Nanobody interface changes against PhoB from Blautia producta

Target, the phosphate regulon transcriptional regulatory protein PhoB (possibly a single domain of it): MTVYVKERKVMKGEEELILKPMEFDCLMLFIKNKNIALTREQILNELWGIQFEGETRTVDVHVARIRKKLGWQEMIRTVPRIGYRLEAEK

Starting nanobody: QVQLQESGGGLVQAGGSLRLSCAASGNTDSIFWMGWYRQAPGKEREFVAAIYISGRTRYADSVKGRFTISRDNAKNTVYLQMNSLKPEDTAVYYCASGAGSYWGQGTQVTVSS

Here is the predicted structure of the unmutated complex.
Amino acid sequence: MTVYVKERKVMKGEEELILKPMEFDCLMLFIKNKNIALTREQILNELWGIQFEGETRTVDVHVARIRKKLGWQEMIRTVPRIGYRLEAEK
Amino acid sequence: QVQLQESGGGLVQAGGSLRLSCAASGNTDSIFWMGWYRQAPGKEREFVAAIYISGRTRYADSVKGRFTISRDNAKNTVYLQMNSLKPEDTAVYYCASGAGSYWGQGTQVTVSS
Repeated sequence: MTVYVKERKVMKGEEELILKPMEFDCLMLFIKNKNIALTREQILNELWGIQFEGETRTVDVHVARIRKKLGWQEMIRTVPRIGYRLEAEK
Repeated sequence: QVQLQESGGGLVQAGGSLRLSCAASGNTDSIFWMGWYRQAPGKEREFVAAIYISGRTRYADSVKGRFTISRDNAKNTVYLQMNSLKPEDTAVYYCASGAGSYWGQGTQVTVSS
């Protein structure tokens, strides 16, 4: 799988995987912080901003969509009561 | 590290207009949004407007229809066009970015009646 940052494009072999803008940004946040647990609040603040009135459930929705679109159910791990971690080793 | 530099504040009569600018420099790869917050004397800092790298915008209810946020992606610069200004808009306006919660030094906007 290849991520083209400037083109904001994700390729799985020759297939382009279509992400909405905030889904792509969420993926980029995880890649930049691979193997680090990010809290839902950290993700919300980094992607939507401080004092964003949206619920942390917004984060859960975006993670679920990324997992499904990329087939990364095992790569992006839920860290119970904390948030999420991208496990990029192996 | 990201540095944010505001400009364009000043004194203006009620009903008037101002345009604020915020230039981002440094490690700007990680900026997912830029926006404006303001703080009036004796009050807590409050959200004004944000623009996301997708182009989507968000506004506080108190400024909708009067303020417009825009971005020049090539320059990593965000603008806040403030129209129909009211004395209640008087505050220090801070530029902010989500890539580590960076803040500018602030620019004073004063709206006289």

The site on the target comprised helical residues from Pro21 to Lys32 and Asn45 to Trp48, strand residue Arg8, and loop residues Asn33 and Gly49 to Phe52. All three binder CDR loops and part of the framework reached it. Numbering is sequential along each chain and follows no antibody scheme.

All structures and binding outcomes here came from computation, not measurement. Each design changed binder residues in the parent sequence, the best one so far, and was compared with it.

1. Ile53Leu/Ala99Gln/Ser101Thr gave a much poorer predicted binder. The original residues, in CDR2 and CDR3, had only grazed the target: Ile53 at Arg8 and Asp25, Ala99 at Glu46, and Ser101 at Ile50. No reliable pose emerged, and such light contacts did not explain why.

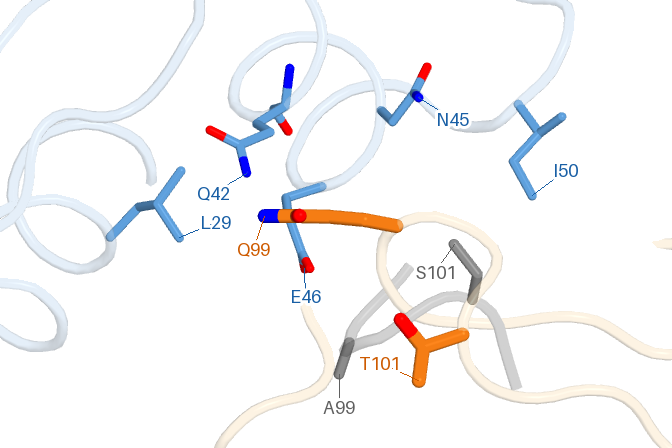
Ala99Gln/Ser101Thr overlaid on the parent pose near target Leu29, Glu46 and Ile50, with old side chains gray, new ones orange and target residues blue. Throughout, dashed lines are the polar contacts of just the one model drawn; the description keeps to bonds found in a majority of the models.

2. Phe32Leu/Ser54Ala/Ala99Gly was predicted to diminish binding sharply, leaving no trustworthy pose. In CDR1, Phe32 had rested on target Asp25, Met28, Leu29 and Leu47, while CDR2 Ser54 lay against target Pro21. All three side chains shrank, which may have left too little packing.

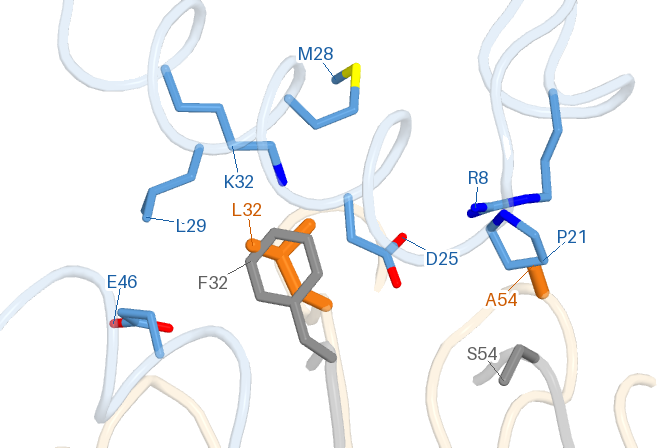
Phe32Leu/Ser54Ala near target Pro21, Asp25, Met28 and Leu29.

3. With Phe32Met/Ile53Leu/Ala99Gln, the nanobody was a better predicted binder and became the parent sequence. Met32 kept target Asp25, Met28 and Leu29 and exchanged Leu47 for Lys32, while Leu53 settled against target Met28. Gln99 reached what alanine could not, packing on target Leu29 and hydrogen bonding to Asn33, with its backbone bonding to Glu46. Binder Arg56 also gained contact with target Pro21. Two of these changes appeared in design 1, so their effect seemed to depend on position 32, position 101 or both.

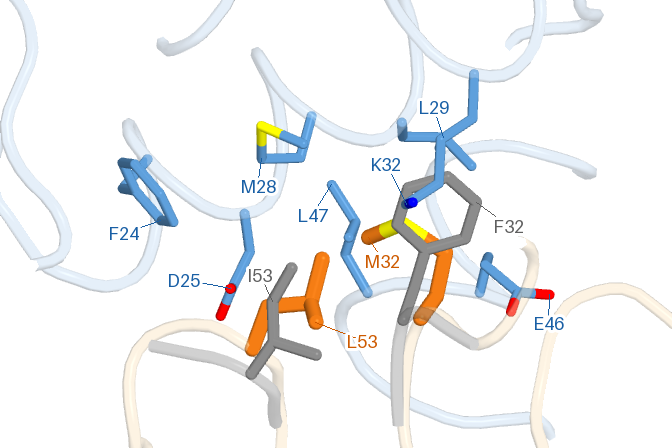
Phe32Met/Ile53Leu near target Asp25, Met28, Leu29 and Lys32, with the old binder overlaid on the new pose.

4. Ser30Met/Arg56His was a far poorer predicted binder. CDR1 Ser30 had merely brushed target Lys32, but CDR2 Arg56 had formed a salt bridge with target Asp25, bonded to the Leu47 backbone and lain along Pro21 and Met22. Shorter, mostly neutral histidine probably could not do all this, though no dependable pose was available to check.

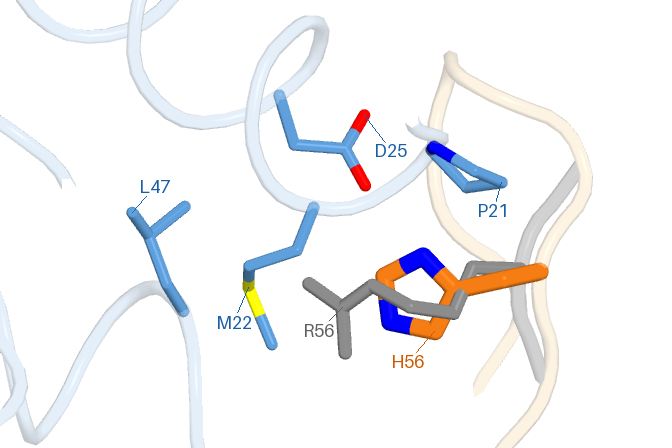
Arg56His overlaid on the parent pose beside target Pro21, Met22, Asp25 and Leu47.

5. Trp33Ile/Tyr52His/Arg58Ile was predicted to diminish binding greatly, and its placement was uncertain. Trp33 in CDR1 had hydrogen bonded to target Glu46. In CDR2, Tyr52 and Arg58 had bonded to the backbone of target Leu47 and Trp48, respectively, and packed on those residues. Isoleucine side chains cannot hydrogen bond, a plausible part of the cost.

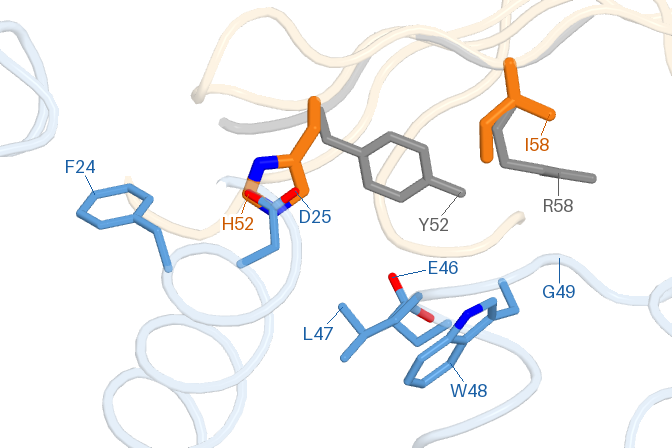
Tyr52His/Arg58Ile overlaid on the parent pose near target Asp25, Leu47 and Trp48.

6. Tyr52Glu/Arg58Ser also yielded a much poorer predicted binder, with no settled pose. Glutamate put a negative charge where the ring had packed on target Asp25 and Leu47, and serine was probably too short to reach target Trp48.

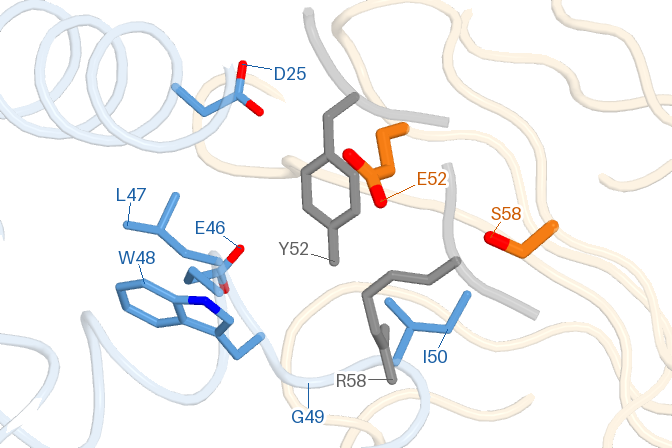
Tyr52Glu/Arg58Ser near target Asp25, Leu47 and Trp48.

7. Tyr52Phe/Leu53Ile/Thr57Ile, all in CDR2, was predicted to boost binding and became the parent sequence. Binder Phe52 gave up tyrosine's bond to the target Leu47 backbone and its Asp25 contact, packing instead on Leu47 and Trp48. Ile53 still met target Met28, and position 57 had no consistent contact before or after. Binder Trp33 gained packing on target Glu46, Gly49 and Ile50, although Gln99 lost its backbone bond to Glu46. The hydroxyl at position 52 thus appeared dispensable, but no single change could take the credit.

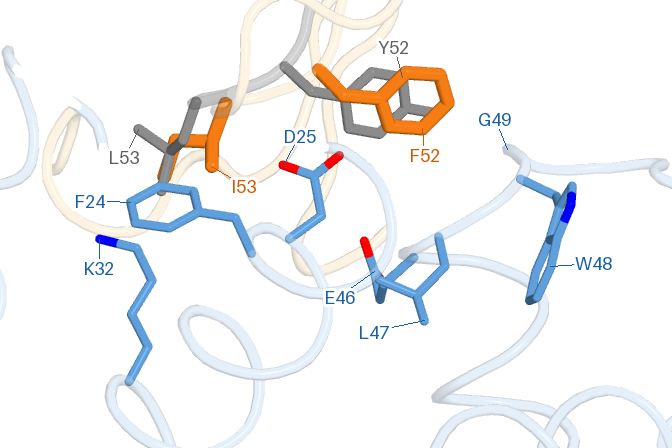
Tyr52Phe/Leu53Ile near target Asp25, Leu47 and Trp48.

8. Arg56Glu/Arg58Trp/Gly100Ile made a far poorer predicted binder that could not be placed reliably. Glu56 reversed the charge facing target Asp25, presumably replacing attraction with repulsion. The design also removed Arg58 from target Trp48 and Phe52, and added bulk in CDR3 where the Gly100 backbone had bonded to target Glu46.

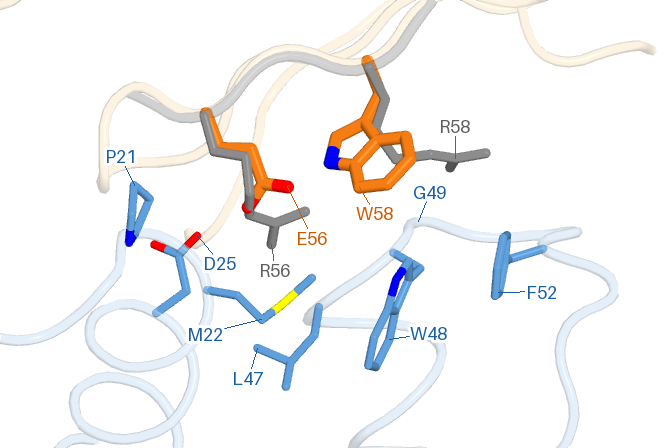
Arg56Glu/Arg58Trp overlaid on the parent pose near target Asp25, Trp48 and Phe52.

9. Met32Trp/Ser54Lys was predicted to diminish binding severely. Little Ser54 had made hydrogen bonds with target Arg8, Asp25 and the Pro21 backbone, and Met32 had fitted against target Asp25, Leu29 and Lys32. No credible pose remained. Either larger residue may have crowded the site, and lysine also brought positive charge near target Arg8.

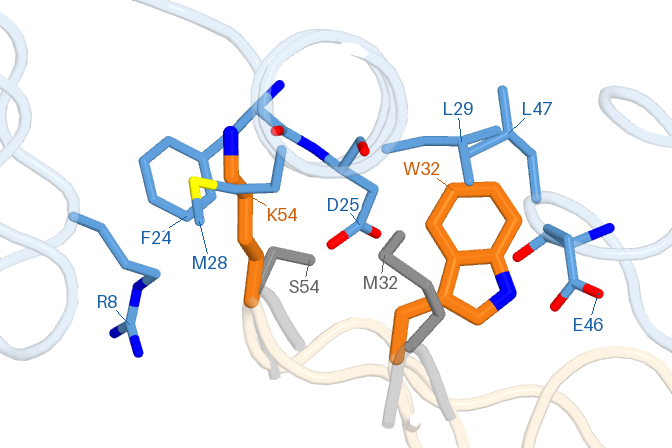
Met32Trp/Ser54Lys overlaid on the parent pose near target Arg8, Asp25 and Leu29.

10. Arg56Met/Gln99Thr/Ser101Tyr produced a much poorer predicted binder without a clear pose. Methionine kept much of arginine's length but could not form its salt bridge to target Asp25. Threonine probably fell short of target Asn33, and tyrosine added a ring where serine had skimmed target Ile50.

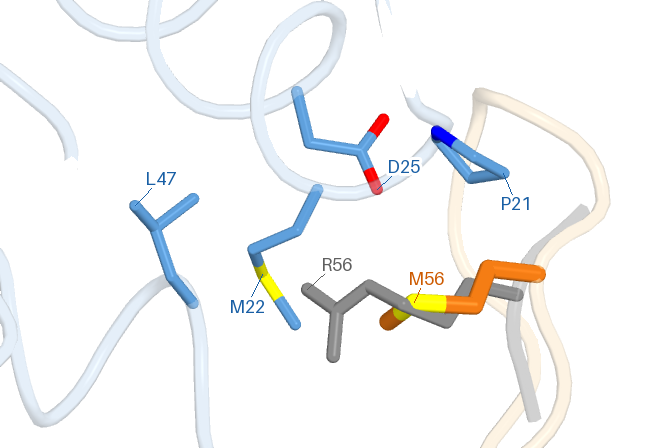
Arg56Met beside target Pro21, Met22, Asp25 and Leu47.

11. Arg58Trp/Gly100Val was predicted to diminish binding heavily. Neither new residue held a lasting contact, so the bonds to the target Trp48 backbone and Glu46 disappeared. Binder Met32 picked up target Glu46, but Trp33 lost its bond to that residue and Gln99 left target Leu29. Keeping Arg56, unlike in design 8, was not enough.

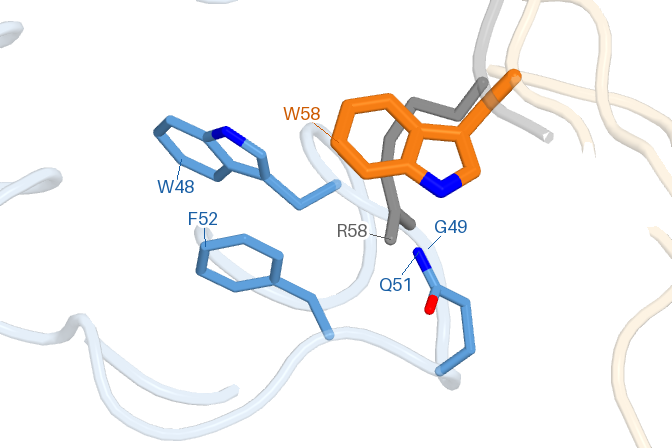
Arg58Trp near target Trp48, Gly49, Gln51 and Phe52.

12. Ile31Glu/Phe52Arg gave a far poorer predicted binder and no convincing pose. CDR1 Ile31 had only brushed target Lys32, whereas binder Phe52 had packed on target Leu47 and Trp48. A charged group on that hydrophobic patch seemed the likelier problem.

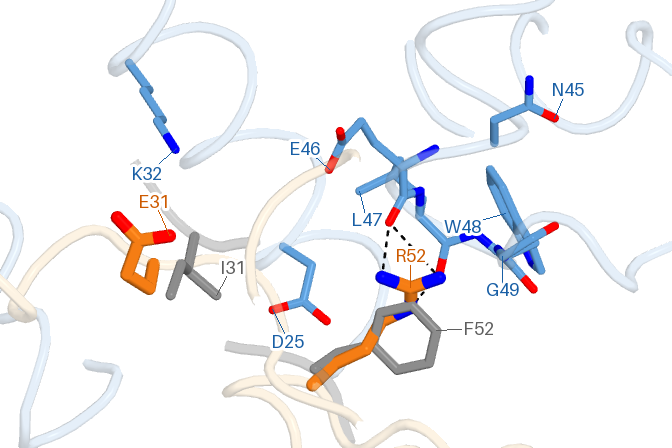
Ile31Glu/Phe52Arg near target Lys32, Leu47 and Trp48.

13. Ile53Leu/Ser101Thr was a better predicted binder and became the parent sequence. Leu53 packed on target Met28 as isoleucine had, and Thr101 grazed target Ile50 as serine had. The only new feature, framework Arg71 approaching the like-charged target Arg8, did not explain the gain. All three changes from design 1 were now present, this time alongside binder Met32, Phe52 and Ile57, suggesting that their surroundings mattered.

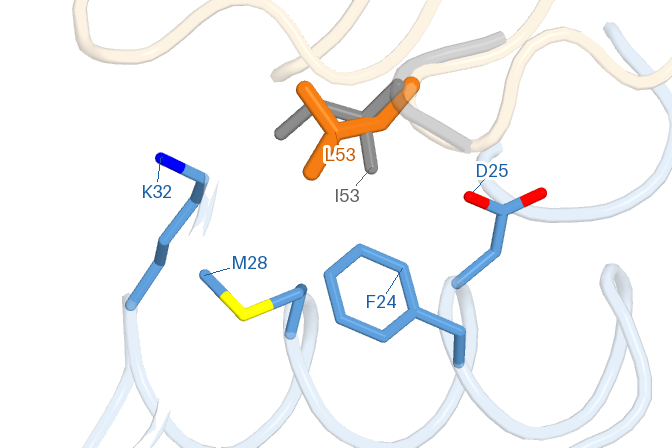
Ile53Leu near target Phe24, Asp25, Met28 and Lys32.

14. Met32Val/Gly55Trp/Arg58Val was predicted to diminish binding steeply, and the pose became unreliable. Short, branched valines probably could not match the reach of Met32 to target Asp25, Leu29 and Lys32, or of Arg58 to target Trp48. Tryptophan also added bulk in CDR2, where Gly55 had just touched target Arg8.

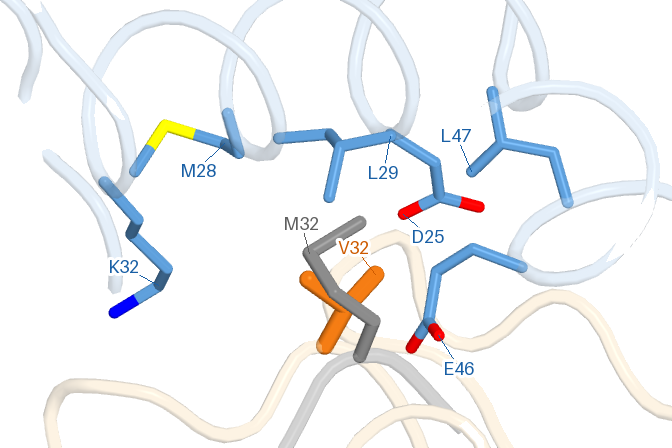
Met32Val near target Asp25, Met28, Leu29 and Lys32.

15. Phe52Ala/Arg58Asn left a much poorer predicted binder with no well-defined pose. Both original side chains had lain against target Trp48, with the ring also covering Leu47. Shortening them together probably uncovered this patch.

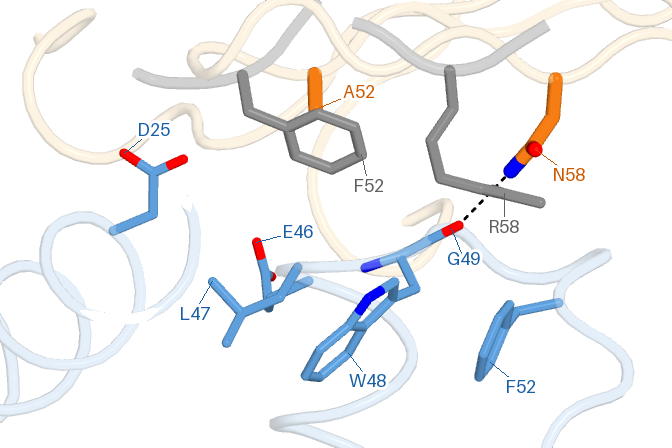
Phe52Ala/Arg58Asn near target Leu47, Trp48 and Phe52.

16. Met32Phe/Arg58Lys/Gln99Asn was a far poorer predicted binder. Phe32 added target Met28 and Leu47 to methionine's contacts, but Lys58 scarcely reached target Trp48, and Asn99 kept the bond to target Asn33 without glutamine's packing on Leu29 and Glu46. Binder Trp33 lost its bond to the target Asn45 backbone and its Gly49 contact, and framework Tyr37 lost its bond to the target Ile50 backbone.

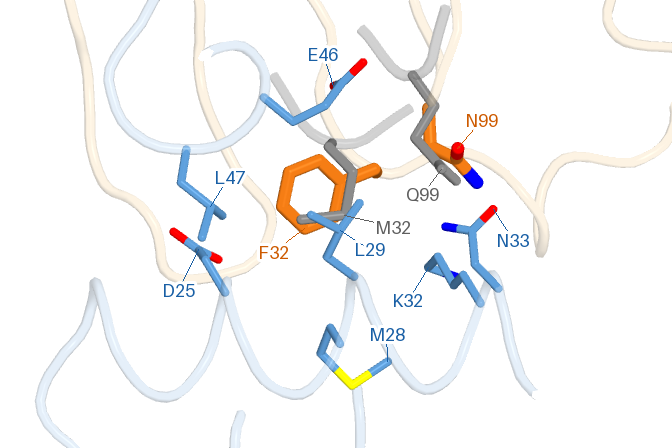
Met32Phe/Gln99Asn near target Met28, Leu29, Asn33 and Leu47.

17. Arg58Lys/Gln99Asn on its own was still predicted to diminish binding greatly, so the previous drop had not required Phe32. Lys58 bonded to the target Trp48 backbone, Asn99 bonded to target Asn33 and Glu46, and Met32 gained target Met28. Yet positions 58 and 99 both lost their packing, and binder Trp33 and Tyr37 suffered the same losses as before. Preserving charge and hydrogen bonding at these two positions was apparently insufficient without the original shapes.

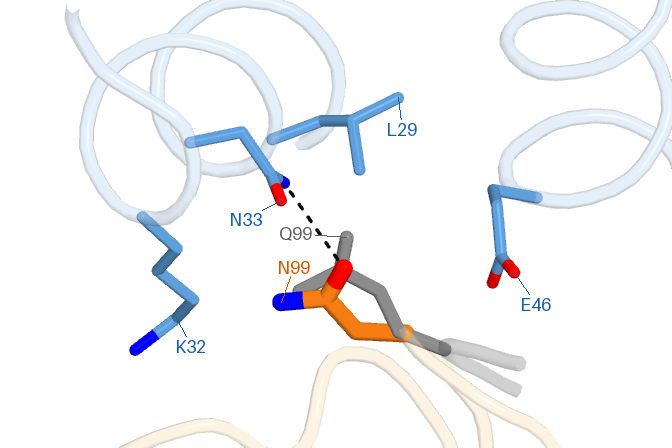
Gln99Asn near target Leu29, Lys32, Asn33 and Glu46.

Design 13 was the best overall, a far better predicted binder than the start, with a confidently modelled interface. It carried Phe32Met/Tyr52Phe/Ile53Leu/Thr57Ile/Ala99Gln/Ser101Thr.

Final sequence: QVQLQESGGGLVQAGGSLRLSCAASGNTDSIMWMGWYRQAPGKEREFVAAIFLSGRIRYADSVKGRFTISRDNAKNTVYLQMNSLKPEDTAVYYCASGQGTYWGQGTQVTVSS

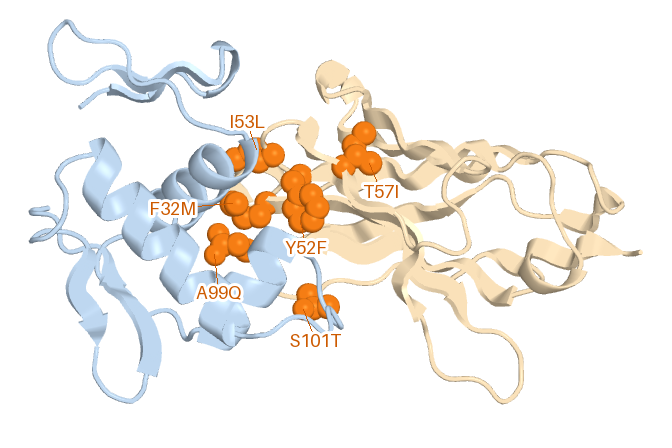
The whole final complex, with the target pale blue, the binder pale orange and side chains that differ from the start as orange spheres.

Because changes always came in groups, the preferences of individual positions remain inferences. The predictions favored hydrophobic side chains over the target's helical patches: binder Met32 on Leu29, Leu53 on Met28, and Phe52 on Leu47 and Trp48. Around target Asp25, they favored a small polar Ser54 and a positive Arg56. Long side chains that both packed and hydrogen bonded suited two further positions, Arg58 at target Trp48 and Gln99 at target Leu29 and Asn33. Binder Trp33, Tyr37, Gly100 and Trp103 held the target stretch from Asn45 to Gln51.

The predictions disfavored designs that replaced either Arg56 or Arg58, put a charged or small residue at binder position 52, added bulk at Ser54, Gly55 or Gly100, or shortened Gln99.